Client: My target is a eukaryotic adenylyl-sulfate kinase. The site spans a helix, neighboring strands and nearby loops, and my binder is a 68-residue miniprotein.

Target: MSTVGNSTNIFWQESPIGKTERQKLLNQKGCVVWITGLSGSGKSTLACSLSRELNNRGKLSYILDGDNLRHGLNKDLGFKAEDRVENIRRVGEVAKLFADAGLICIASLISPYRKDRDACREMIQNSSFIEASYSKPGFTVCNPHSVGS

Starting binder: QGTPEQQLRIYERIREPVRAIAWERGLSPDEYQRLRRTVFGRLGIDPGDLNRVAIVAELIDFIGERHQ

Computed backbone of the complex, before any changes:
Amino acid sequence: MSTVGNSTNIFWQESPIGKTERQKLLNQKGCVVWITGLSGSGKSTLACSLSRELNNRGKLSYILDGDNLRHGLNKDLGFKAEDRVENIRRVGEVAKLFADAGLICIASLISPYRKDRDACREMIQNSSFIEASYSKPGFTVCNPHSVGS
Amino acid sequence: QGTPEQQLRIYERIREPVRAIAWERGLSPDEYQRLRRTVFGRLGIDPGDLNRVAIVAELIDFIGERHQ
């Protein structure tokens, strides 16, 4: 048993079935597509378009919509700066779990500060994290190899 | 006209020929964007839809690379 965060006698539990095995079962690799933009930028439309196309190609995906999550997981959060940071952190943790399960997780939310997005990227590992952000007049993929069309 | 799925299929078929024309003619960035708007507009993809379709295609490409 490996030990992580051992300040309260809580130990990390290892699972006998890991991400490699789950990805073989699903015949796909899990990852996170992080879509950021202001309200009205079209981020939800982009998320839905991507999800529909992945489904057409036989790929299992799941959308984490920031507004939808405020009806459940994040219903205790307001709109103060600390609430917005916590919102982003929670979405990142859930997205990591979905990607670890082998799904393509599409996170669509307002996440304007690079520091907060970079924290999620570190947690999920850069190789499994694809970012698209709105910068008028449209979206661009924020990857060393991404180029606007 | 055309559903988002039809727009994406058109985009995926036509984007490389358009890039090839731009390369062959030595188009500036502005000339290239005008060519794109003209070609895809005639194929039924409005300028407002073109960015979304292009980004979906790019994200699909990146997701596919990670499935290697």

Consultant: Binder helix 3 lies along a hydrophobic patch around target V33, L46, L50 and L54, while helix 1 meets target E53 and R57. The structures are computed, so every binding effect is a prediction, not a measurement. Each variant is built on and compared with the incumbent, the best design so far.

Client: What about L8→I/G64→E? Binder L8 touches target E53, and G64 has no steady partner.

Consultant: The pair is predicted to stabilize the complex and becomes the incumbent. I8 keeps that contact, while E64 forms a salt bridge with target R57. Replacing glycine may also steady helix 3, but neither substitution can take sole credit.

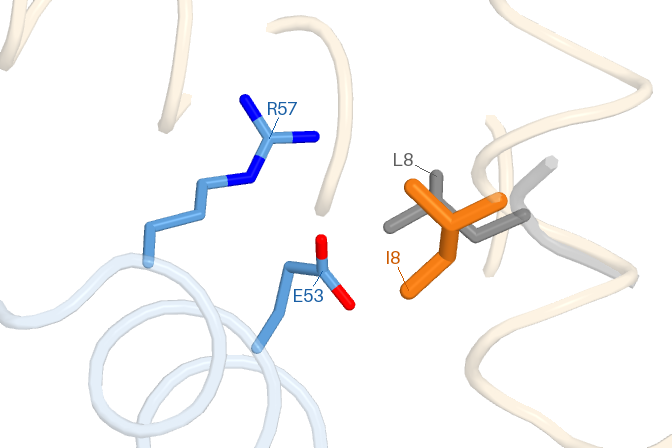
L8→I beside target E53 and R57, with the old side chain gray, the new one orange and target residues blue. Here and below, any dashes link polar atoms that lie close in one sampled model; the discussion ignores those that don't recur across predictions.

Client: And E65→Q/R66→Y? E65 pairs with target K29, and R66 sits near the like-charged target R57.

Consultant: Predicted binding is greatly reduced. The binder has no reliable placement, so contacts cannot explain why.

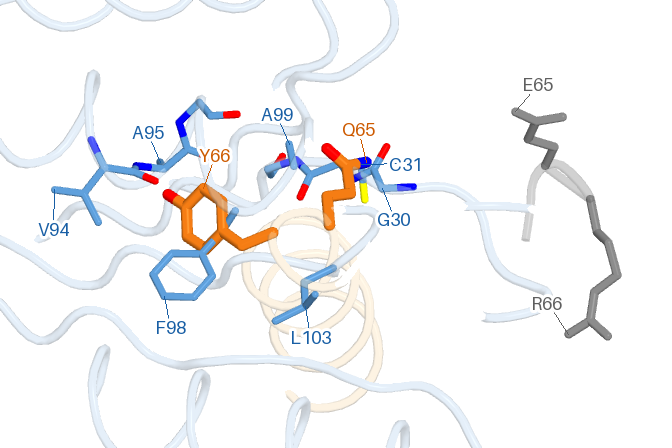
E65→Q/R66→Y laid onto the earlier design's pose, near target C31, V32 and F98.

Client: How does E12→W/I55→F fare? E12 pairs with target R57, and I55 rests against target L46, F139 and T140.

Consultant: This is expected to be a weaker binder. W12 touches R57 without complementing its charge, F55 meets target L46 and A132, and the pose shifts. The ring may be too bulky for position 55.

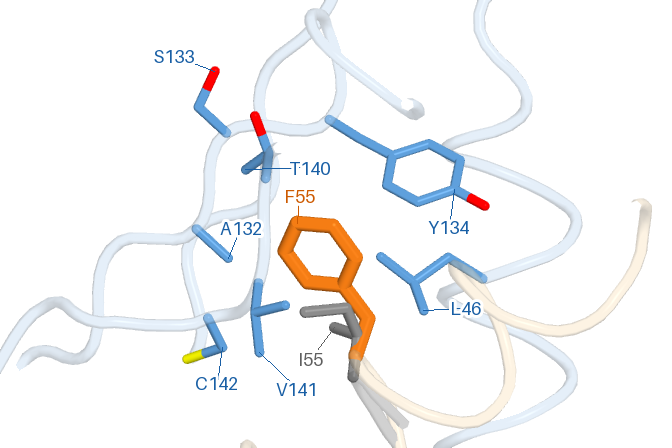
I55→F among target L46, A132, Y134 and T140.

Client: What of I8→M/I60→L? I8 touches target E53, and I60 contacts target L50, E53, L54 and R57.

Consultant: Predicted affinity is lower. Both positions keep their partners, so the cause is unclear, although binder I63 loses target C31 and binder E65 loses its salt bridge.

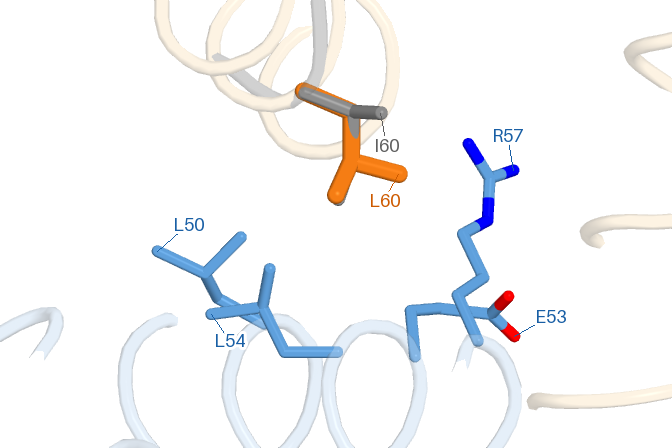
I60→L against target L50, E53, L54 and R57.

Client: Suppose E12→L/F62→H? E12 pairs with target R57, and F62 covers target I130, V141 and N143.

Consultant: That is predicted to be deleterious. L12 only grazes R57, and H62 retains just I130. Losing a charge pair and putting a polar ring on a greasy surface could both contribute.

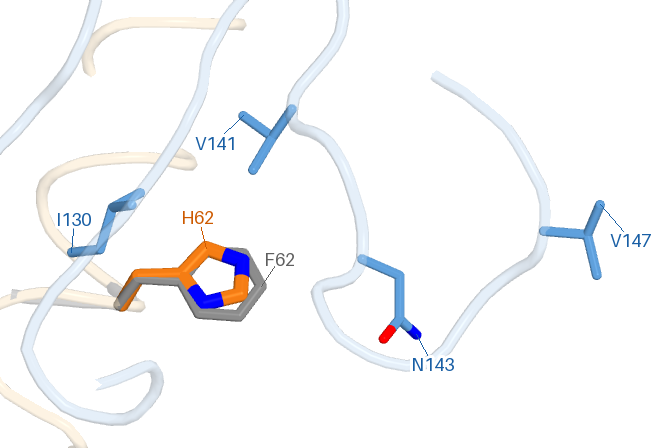
F62→H near target I130, V141, N143 and V147.

Client: And E58→Q/E64→K? E58 leans on target V141, while E64 pairs with target R57.

Consultant: They are predicted to destabilize the complex severely, leaving its arrangement uncertain. Lysine could repel R57, though the effect of Q58 cannot be separated out.

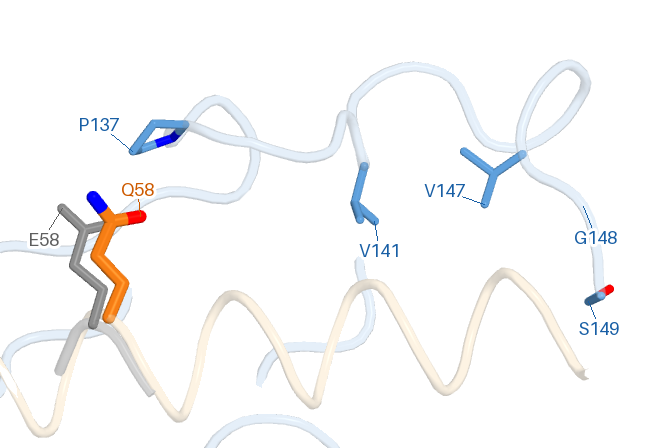
E58→Q near target P137, V141 and V147.

Client: What happens with I14→Y/H67→Q? Neither residue holds a steady target contact in the incumbent.

Consultant: Predicted binding is improved, and both substitutions carry forward. Q67 lies against target Q28 and K29 and hydrogen-bonds to the K29 backbone, while binder R66 now reaches target S127 and I130. The amide plausibly anchors the helix end. Y14 has no steady partner, but could act indirectly.

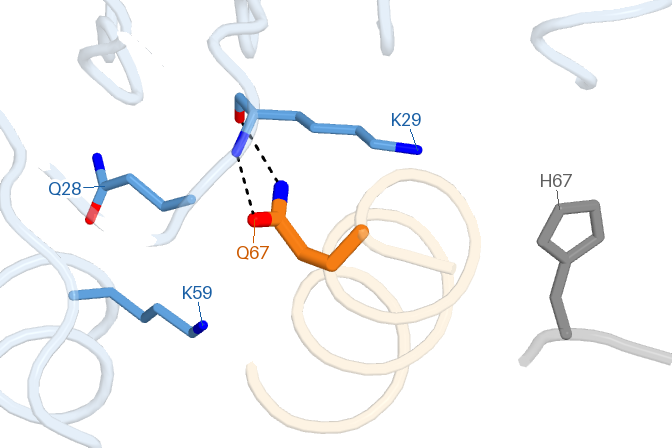
H67→Q near target Q28, K29 and K59, with the old binder laid onto the new pose.

Client: How about R9→E/R52→P? R9 pairs with target E53, near target R57. Binder R52 touches target T45 and L46 and hydrogen-bonds to target S49.

Consultant: Predicted affinity is far lower, and no dependable pose emerges. Proline probably disturbs helix 3 and cannot offer that hydrogen bond, while glutamate may repel E53.

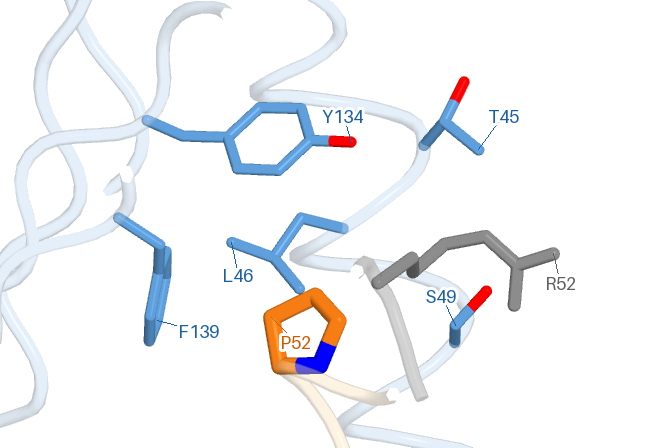
R52→P beside target T45, L46 and S49.

Client: And V56→R/E58→L? V56 sits against target S49, L50 and E53, and E58 against target V141.

Consultant: A much weaker binder is expected. R56 hydrogen-bonds to S49 and still touches L50, but L58 has no lasting contact, and binder I8 and R9 lose E53. The long arginine may crowd helix 1 away.

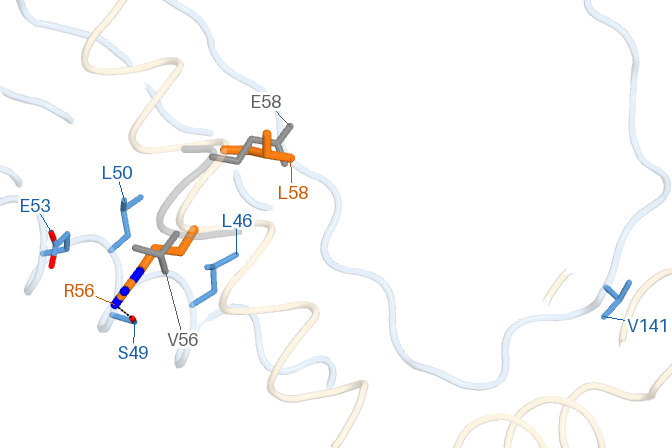
V56→R/E58→L with target S49, L50, E53 and V141.

Client: What about D30→T/E64→A? D30, in helix 2, has no steady partner, and E64 pairs with target R57.

Consultant: Predicted binding is essentially unchanged, so the incumbent stays. Neither new residue engages the target, which suggests the E64 salt bridge is dispensable.

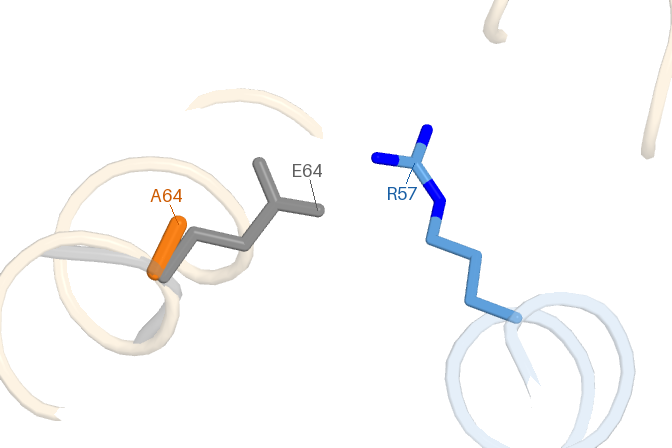
E64→A opposite target R57.

Client: Consider I60→V/I63→N. I60 contacts target L50, E53, L54 and R57, and I63 nestles among target V33, L50, L54 and I104.

Consultant: This is predicted to be strongly deleterious. The pose shifts, V60 loses hold of the target, and N63 hydrogen-bonds to target S128. Shrinking one side chain and making the other polar probably undoes the interface's hydrophobic center.

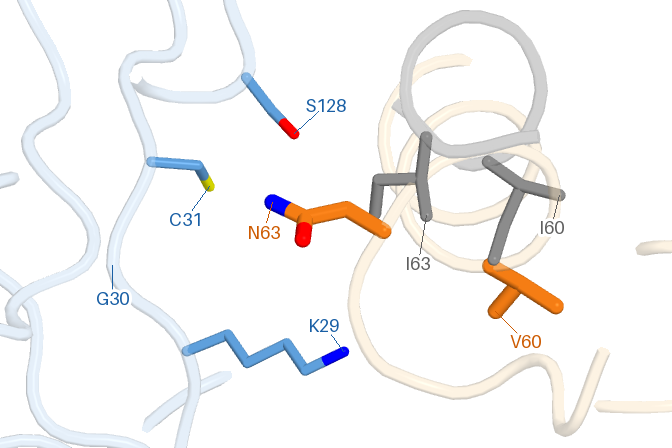
I60→V/I63→N with target K29, C31 and S128, the old binder laid onto the new pose.

Client: And E5→L/Q67→M? E5 brushes target R52 and N56, while Q67 meets target Q28 and bonds to the target's K29 backbone.

Consultant: Predicted binding is reduced. L5 rests on N56 and M67 still touches Q28 and K29, but the hydrogen bonds from binder positions 67 and 68 disappear. Methionine seems a poor stand-in for the amide.

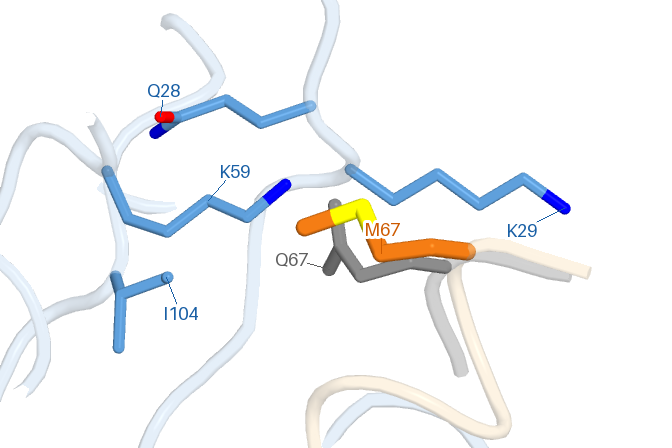
Q67→M near target Q28, K29 and I104.

Client: How does I55→W/L59→Y compare? I55 touches target L46, F139 and T140, and L59 touches target V33, L50 and V141.

Consultant: It is expected to be a far weaker binder. It adopts a different pose, with W55 on V141 and Y59 on target I130 and V141. The two large rings probably do not fit the original seat.

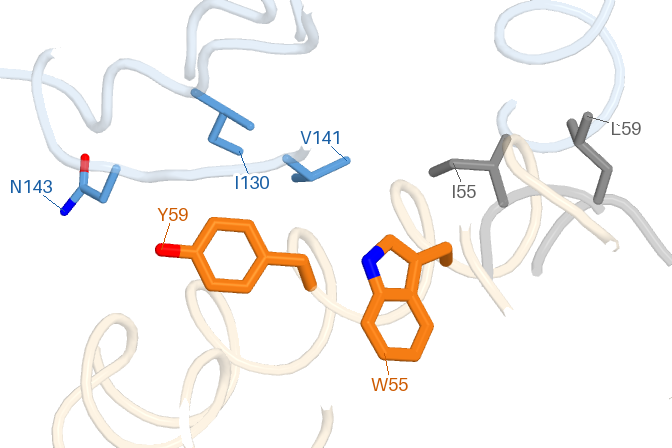
I55→W/L59→Y near target I130, V141 and N143, with the old binder laid onto the new pose.

Client: What of L59→I/R66→L? L59 contacts target V33, L50 and V141. R66 touches target S127 and I130, bonding to the S127 backbone.

Consultant: The pair is predicted to be about neutral and is not kept. I59 retains V33 and L50, while L66 meets target C31 and S128. Both positions appear to accept aliphatic side chains, although opposing effects could cancel.

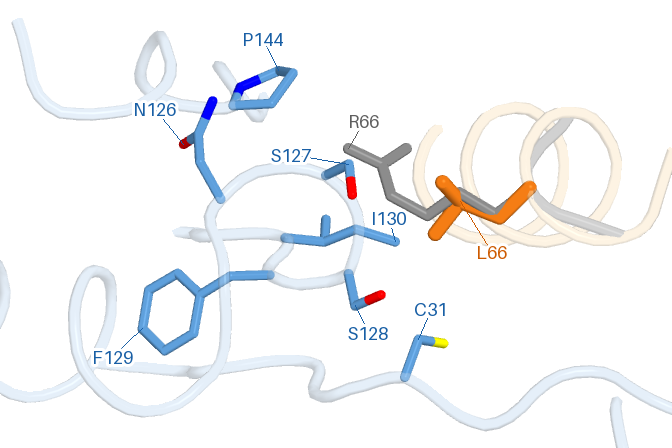
R66→L beside target C31, S127, S128 and I130.

Client: And E5→P/I63→F? E5 skims target R52 and N56, and I63 sits among target V33, L50, L54 and I104.

Consultant: Predicted affinity is sharply lower. P5 makes only glancing contact, F63 trades V33 and L50 for target C31, and binder R9 loses its salt bridge. The ring may overfill its pocket, or proline may disturb helix 1.

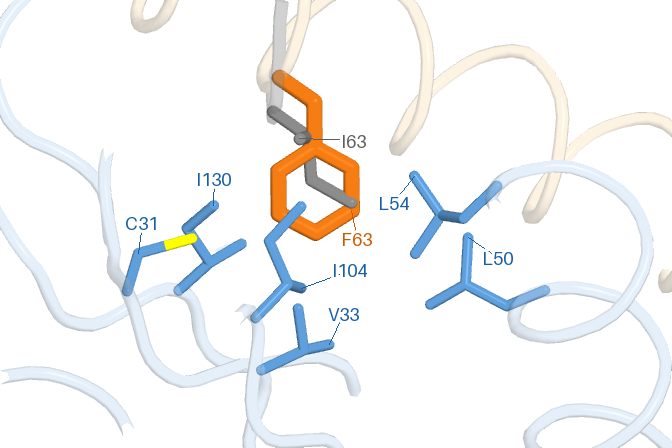
I63→F among target C31, V33, L50, L54 and I104.

Client: Suppose R52→Q/F62→V? Binder R52 meets target T45, L46 and S49, and F62 covers target I130, V141 and P144.

Consultant: That is predicted to destabilize the complex. Q52 keeps L46 and the S49 hydrogen bond but loses T45, and V62 reaches only I130. The shorter side chains likely cover too little surface.

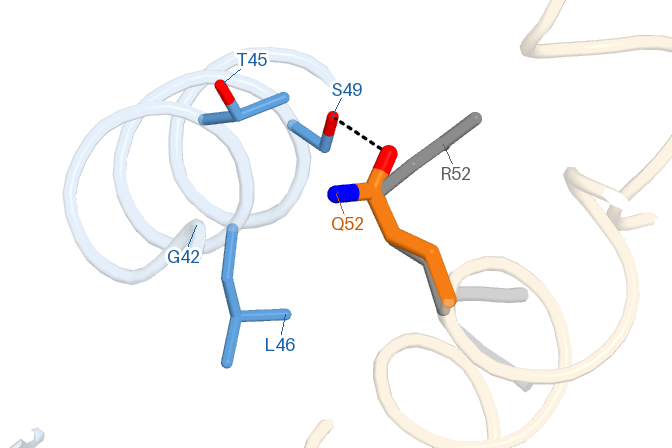
R52→Q beside target T45, L46 and S49.

Client: How about I55→A/R66→I? I55 contacts target L46, F139 and T140, and R66 contacts target S127 and I130.

Consultant: Predicted affinity is higher, making this the incumbent. A55 tucks against target L46, Y134 and F139, I66 against target C31, S128 and I130, and binder L59 gains L46 and F139. Alanine may let the helix settle closer while isoleucine adds nonpolar contact, but their shares are unresolved.

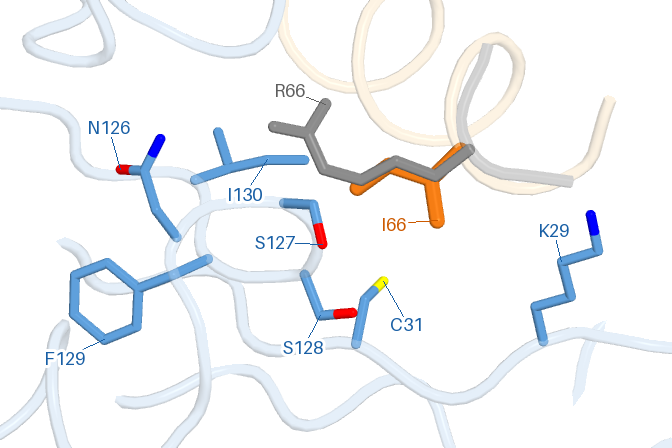
R66→I beside target C31, S128 and I130.

Client: And R9→Y/L59→Y? R9 pairs with target E53, and L59 touches target V33, L46, L50 and F139.

Consultant: Predicted binding is heavily reduced. Y9 has no steady partner, and Y59 exchanges L46 and F139 for target I35 and A132. The lost salt bridge and a bulky, hydroxyl-bearing ring in a nonpolar pocket are both plausible causes.

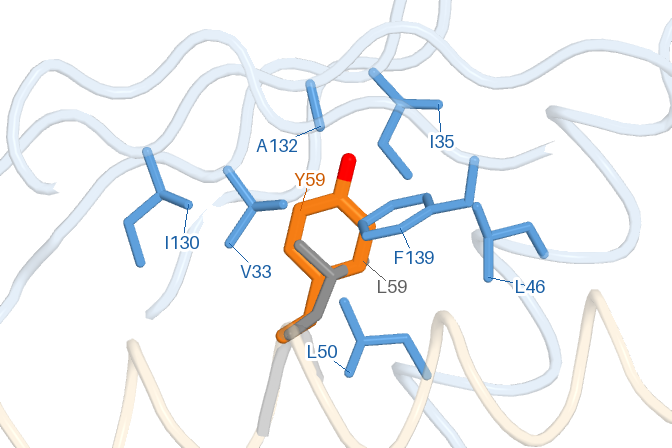
L59→Y among target V33, I35, L50 and A132.

Client: Which design comes out best overall?

Consultant: The one carrying L8→I/I14→Y/I55→A/G64→E/R66→I/H67→Q. It is expected to be a much stronger binder than the start, and its interface is modeled with confidence.

Final binder: QGTPEQQIRIYERYREPVRAIAWERGLSPDEYQRLRRTVFGRLGIDPGDLNRVAAVAELIDFIEEIQQ

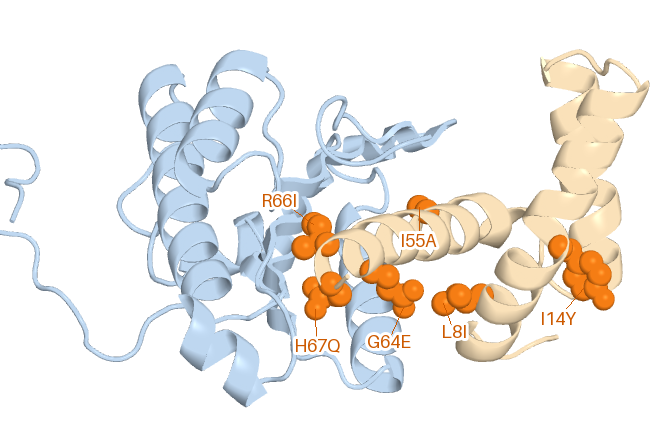
The whole final complex, target pale blue and binder pale orange, with side chains that differ from the start as orange spheres.

Client: What does this target want from a binder?

Consultant: Substitutions come in pairs here, so single-position preferences are inferences. The predictions favor an aliphatic face on helix 3, with V56, L59, I60 and I63 covering target V33, L46, L50 and L54. Around it they favor a small residue at 55, phenylalanine at 62 and a branched nonpolar residue at 66.

At the rim, they favor binder R9 and E12 opposite target E53 and R57, binder R52 at target S49, and binder Q67 bonding to the target's K29 backbone. Position 64 appears to accept glutamate or alanine. They argue against aromatic rings at 55, 59 and 63, polar or charged residues in the hydrophobic center, proline in the contacting helices, and charge reversals facing target E53 or R57.